Designing an antibody against an acidic face of an HMA domain

A surface crowded with carboxylates poses a chemical problem: these groups are comfortable in water, and a binder that covers them must make up for the water it displaces. Here that surface is a helix and its neighbouring strands in an HMA domain-containing protein from Gemmatimonadota. All structures and effects on binding described here are computed, not measured in a laboratory.

Target sequence: MEQVKFKIEGMTCHHCVHAVTSRLAKTPGVKVEDVQIGSATIMRDPALATIDQIEEAIADEGYTASVR

Starting antibody Fv: VH: EVQLVESGGGLVQPGGSLRLSCAASGYTLSNYIINWVRQAPGKGLEWVGRIKVQEGETQYSGKFKGRFTISADTSKNTAYLQMNSLRAEDTAVYYCARNSRWNPFVMDVWGQGTLVTVSS VL: DIQMTQSPSSLSASVGDRVTITCRSSQSITLSSGNKFLEWYQQKPGKAPKLLIYKADILQSGVPSRFSGSGSGTDFTLTISSLQPEDFATYYCFQRLRKEKTFGQGTKVEIK

Binder residues are marked VH or VL and numbered sequentially along each chain; unmarked residues belong to the target. Initially, VH R50 and VH K52 form salt bridges with D60, VL K55 and VL R96 pair with E56, and VL F37 rests against the helix. Each variant is built on and compared with the reference, the best design so far.

Does VH P104Q with VL R98N make the antibody a weaker binder? Prediction: yes, weaker. VL R98 hydrogen-bonds to T64 on a target strand, while VH P104 has no lasting contact. Asparagine may be too short, or losing proline may loosen CDR-H3, but the variant cannot be placed reliably on the target.

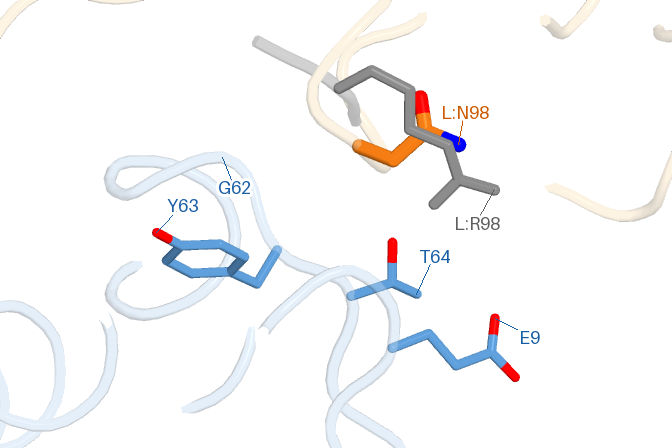
VL R98N near E9 and T64, with the old side chain gray, the new one orange and target residues blue. Each close-up shows one of several predicted models, with close polar atoms joined by dashes; the description keeps to bonds found in a majority of the models.

Would you expect VH K52E with VL D57S/K101R to destabilise the complex? Prediction: yes, it is likely destabilised. VH K52 forms salt bridges with D60 and E61, whereas the VL positions make little or no contact. The new arrangement is uncertain, but glutamate would plausibly repel those acids.

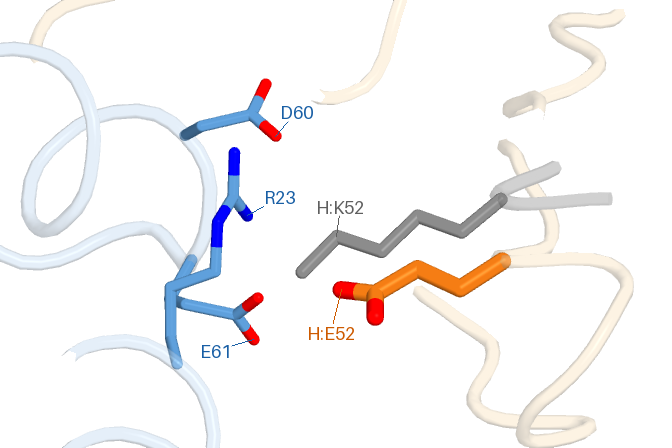
VH K52E with target R23, D60 and E61.

Does VH P104Y with VL N35A/K99R render the binder less effective? Prediction: yes, less effective. VL N35 hydrogen-bonds to E55, which an alanine side chain cannot do, and VL K99 lies against G62. Without a dependable model of this complex, no single replacement can be blamed.

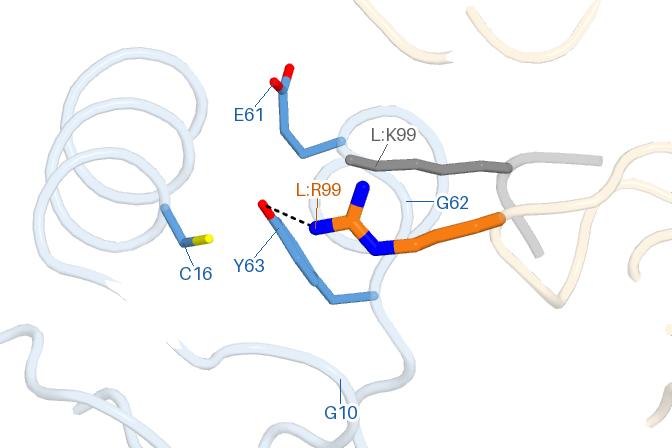
VL K99R near target E61, G62 and Y63.

Is the binder improved by VH R101W with VL S32N? Prediction: it appears not; binding stays about the same. The tryptophan gains contact with R23, including a backbone hydrogen bond, and the asparagine fits more closely against S66. These additions bring no evident benefit, so the starting design remains the reference.

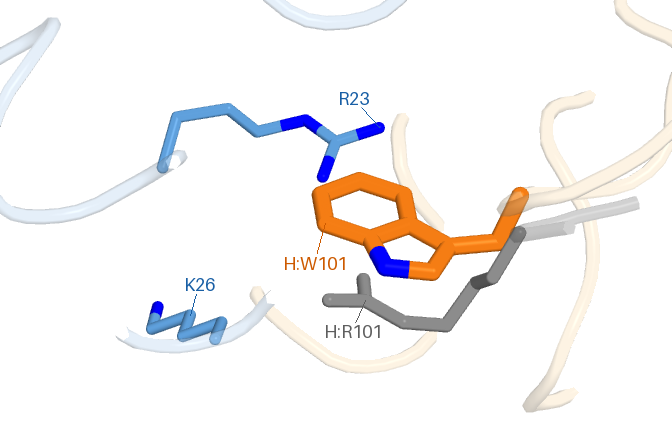
VH R101W with target R23 and K26.

Is it correct to say that VH F105R with VL R96H/L97N outperforms the reference? Prediction: incorrect; it underperforms. In the reference, VH F105 covers E56 and D60, VL R96 pairs with E56, and VL L97 touches T64. Losing this packing and charge pairing may be responsible, though the new contacts are unresolved.

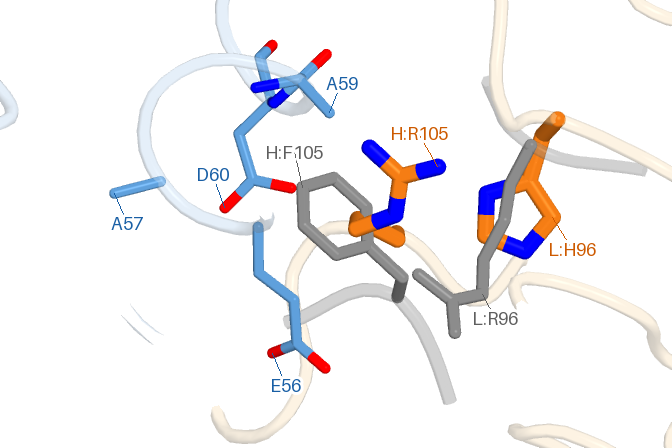
VH F105R and VL R96H near target E56, A59 and D60.

Does VL L31Y/L97Y/K99Q make the antibody a weaker binder? Prediction: yes, weaker. The original side chains lie against E55, T64 and G62, respectively. Tyrosines may be too bulky for the leucine sites, but no trustworthy arrangement emerges to confirm this.

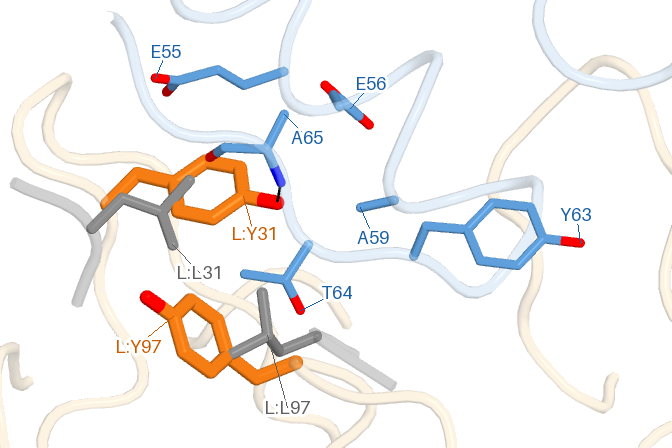
VL L31Y/L97Y near target E55, A59 and T64.

Would you expect VH I33T/E57R to destabilise the complex? Prediction: no, it is likely stabilised by a large margin. VH E57, in CDR-H2, holds a negative charge near E61, and arginine turns that repulsion into a salt bridge. VH I33 only grazes D60, and threonine makes no steady contact. The charge reversal is the likelier cause, although it is not tested alone. Both replacements enter the reference.

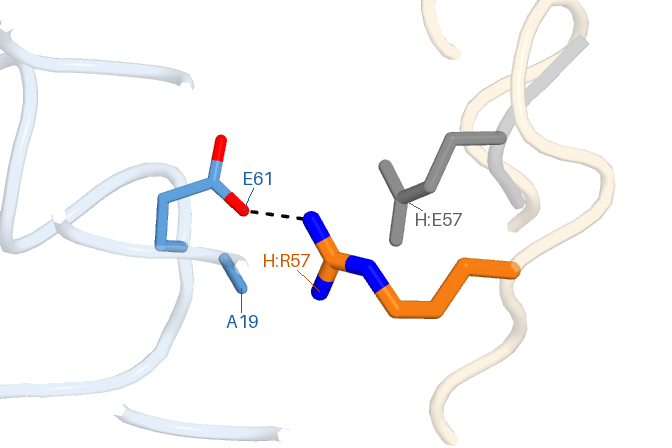
VH E57R with target A19 and E61.

Does VH K52N with VL N35K/R96N render the binder less effective? Prediction: yes, far less effective. Neutral asparagines cannot keep the salt bridges to D60, E61 and E56, and the lysine replaces a hydrogen-bond partner of D52 and E55. The geometry is uncertain, but charge added at one site seems not to repay charge removed elsewhere.

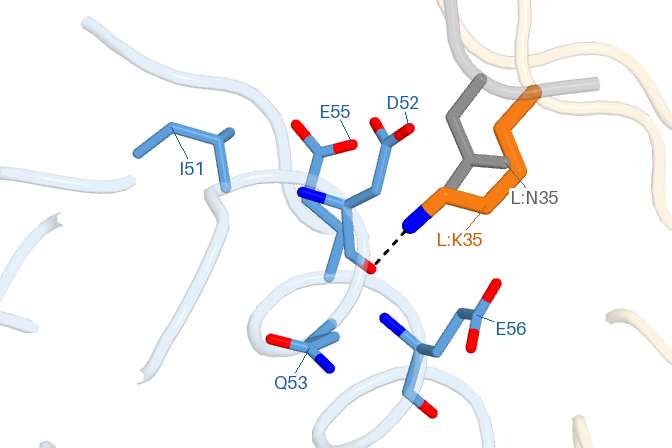
VL N35K near target D52, E55 and E56.

Is the binder improved by VH W102V with VL K99I/E100P? Prediction: it appears so. In CDR-L3, isoleucine settles against G62, which the lysine now only brushes. Glycine leaves its backbone accessible, which may suit a nonpolar partner. The other replaced positions have no steady contact before or after, though proline may stiffen the loop. Meanwhile VH R50 leaves D60 for the E61 backbone, VH R57 also bonds to that backbone, and VH Q59 shifts its hydrogen bond from E61 to G62. This variant becomes the reference.

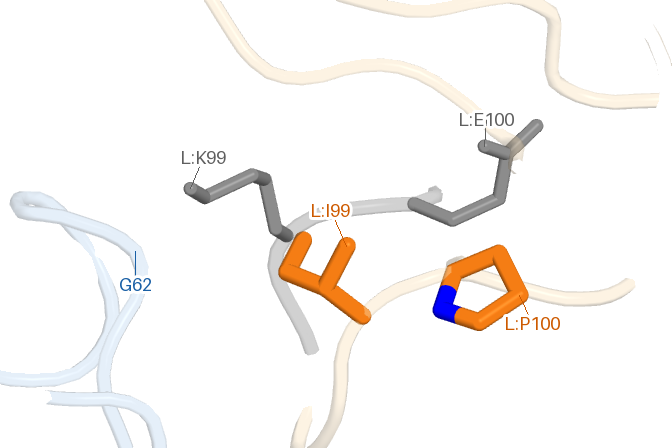
VL K99I/E100P with target G62.

Is it correct to say that VH Q59L with VL I99L outperforms the reference? Prediction: incorrect; it underperforms. Both leucines still touch G62, but the glutamine's hydrogen bond to its backbone disappears, as does the salt bridge from VH K52 to E61. Packing alone seems a poor substitute for these polar contacts.

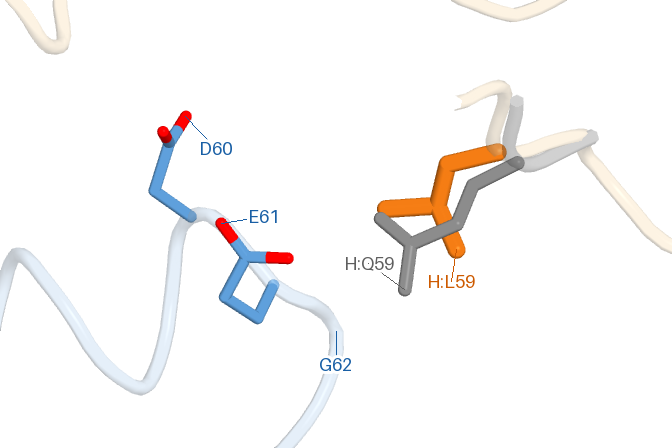
VH Q59L near target D60, E61 and G62, with the old binder laid onto the new pose.

Does VH R57K with VL I99V make the antibody a weaker binder? Prediction: yes, weaker. Lysine keeps the salt bridge with E61 but loses the hydrogen bond to its backbone, and the smaller valine scarcely reaches G62. Either loss could matter, even though both replacements look conservative.

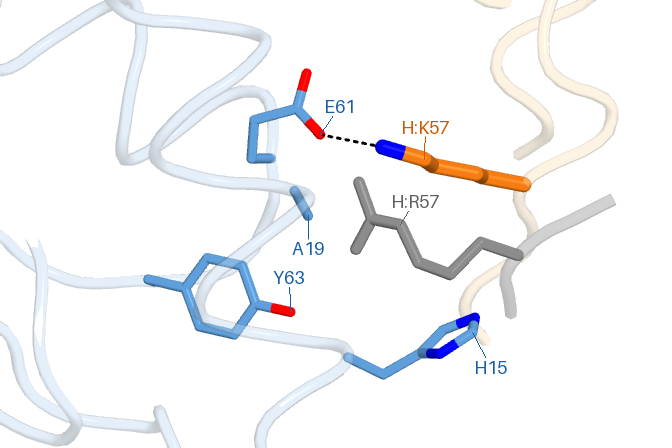
VH R57K near target H15, E61 and Y63.

Would you expect VL N35H/R98Y to destabilise the complex? Prediction: yes, it is likely much destabilised. Histidine keeps hydrogen bonds to E55 and E56 but not to D52. Tyrosine lies against T64, giving up the salt bridge that VL R98 now makes with E9. VL K55 also loses its pairing with E56, so poorer charge compensation is a plausible cause.

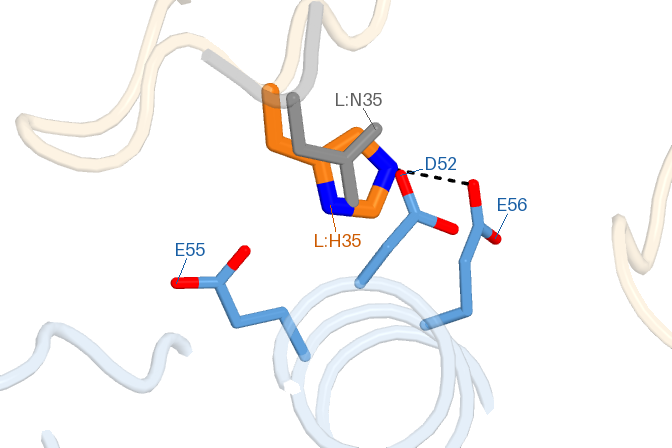
VL N35H with target D52, E55 and E56.

Does VH K52S/Q59R with VL F37L render the binder less effective? Prediction: yes, far less effective. Serine drops the salt bridges to D60 and E61, and leucine only skims the helix where phenylalanine covers E55, E56 and A59. The arginine bonds to the backbone of E61 in place of G62, apparently too little to compensate.

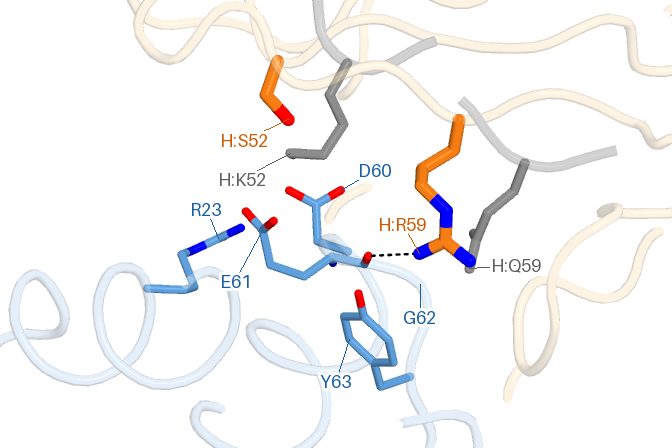
VH K52S/Q59R near target D60, E61 and G62.

Is the binder improved by VH R57Y with VL F37Y? Prediction: it appears not; binding worsens sharply. VH Y57 reaches H15 and Y63 but abandons E61. VL Y37 still touches A59, and trades its other packing for a hydrogen bond to the E55 backbone. The new bonds seem worth less than the lost salt bridge and packing.

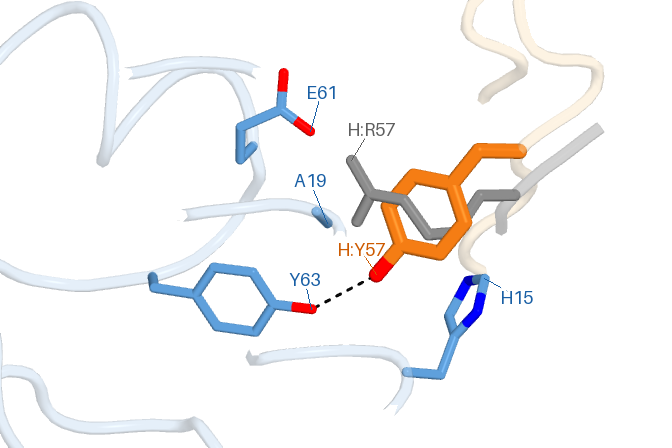
VH R57Y near target H15, E61 and Y63.

Is it correct to say that VH R57H with VL F37K outperforms the reference? Prediction: incorrect; it underperforms by far. Histidine, shorter than arginine and mostly neutral, hardly engages E61. Lysine gains a salt bridge with E56 but lacks the ring's broad contact with the helix, again suggesting that placement matters as much as charge.

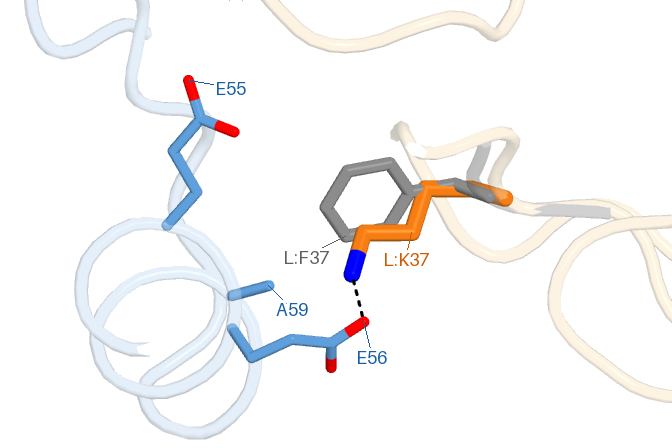
VL F37K with target E55, E56 and A59.

Does VL L31I/R98Q make the antibody a weaker binder? Prediction: yes, weaker. Isoleucine preserves the contact with E55, while glutamine loses the salt bridge to E9. That loss is the likelier explanation, although the bond from VH Q59 to G62 also goes.

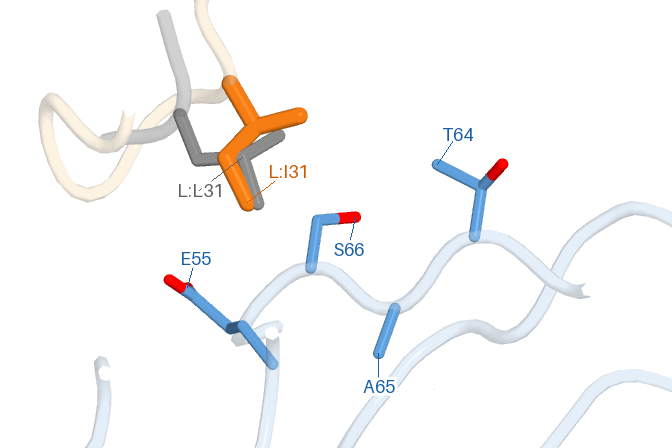
VL L31I near target E55, T64 and S66.

Would you expect VH N103D with VL S33A/I99R to destabilise the complex? Prediction: yes, it is likely greatly destabilised. VH N103 rests against E56, so aspartate brings like charges together. Alanine loses the serine's hydrogen bond to E55, and arginine makes only glancing contact with G62. Each could contribute.

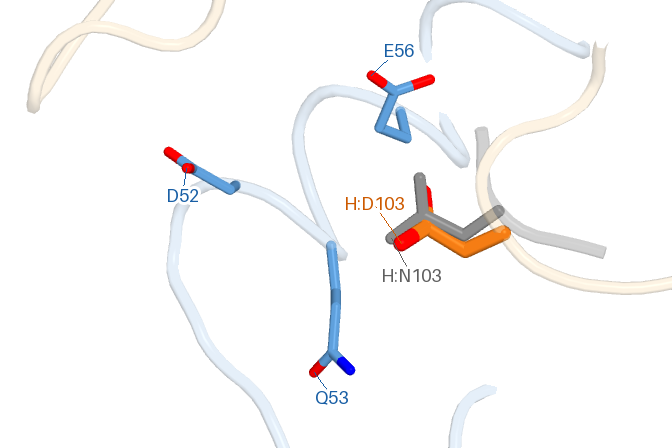
VH N103D with target D52, Q53 and E56.

The best design overall carries VH I33T/E57R/W102V and VL K99I/E100P. It is predicted to bind far better than the start, with a confidently modelled interface.

Final sequence: VH: EVQLVESGGGLVQPGGSLRLSCAASGYTLSNYTINWVRQAPGKGLEWVGRIKVQEGRTQYSGKFKGRFTISADTSKNTAYLQMNSLRAEDTAVYYCARNSRVNPFVMDVWGQGTLVTVSS VL: DIQMTQSPSSLSASVGDRVTITCRSSQSITLSSGNKFLEWYQQKPGKAPKLLIYKADILQSGVPSRFSGSGSGTDFTLTISSLQPEDFATYYCFQRLRIPKTFGQGTKVEIK

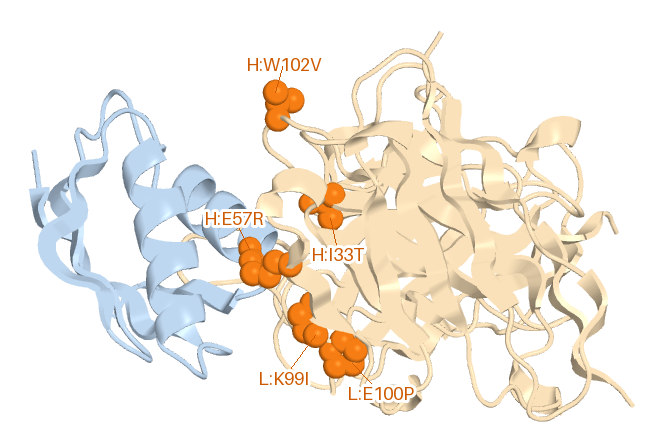
The final complex, with the target pale blue, the binder pale orange and side chains that differ from the start as orange spheres.

For this target, the predictions favor positive side chains aimed at particular acids: VH K52 at D60 and E61, VL K55 at D52 and E56, VL R96 at E56, and VL R98 at E9. At VH 57 they favor arginine, which reaches both the carboxylate and the backbone of E61. Hydrogen-bond donors complete the polar network, with VL S33 and VL N35 facing the helix acids, and VH R50 and VH Q59 facing the backbone of E61 and G62.

They also favor phenylalanine at VH 105 and VL 37 over the helix, leucine at VL 31 and VL 97, and isoleucine at VL 99 against G62. Because replacements come in groups, each preference is an inference. The predictions argue against placing acids beside E56, D60 or E61, removing established salt bridges, and trading fitted nonpolar side chains for extra positive charge.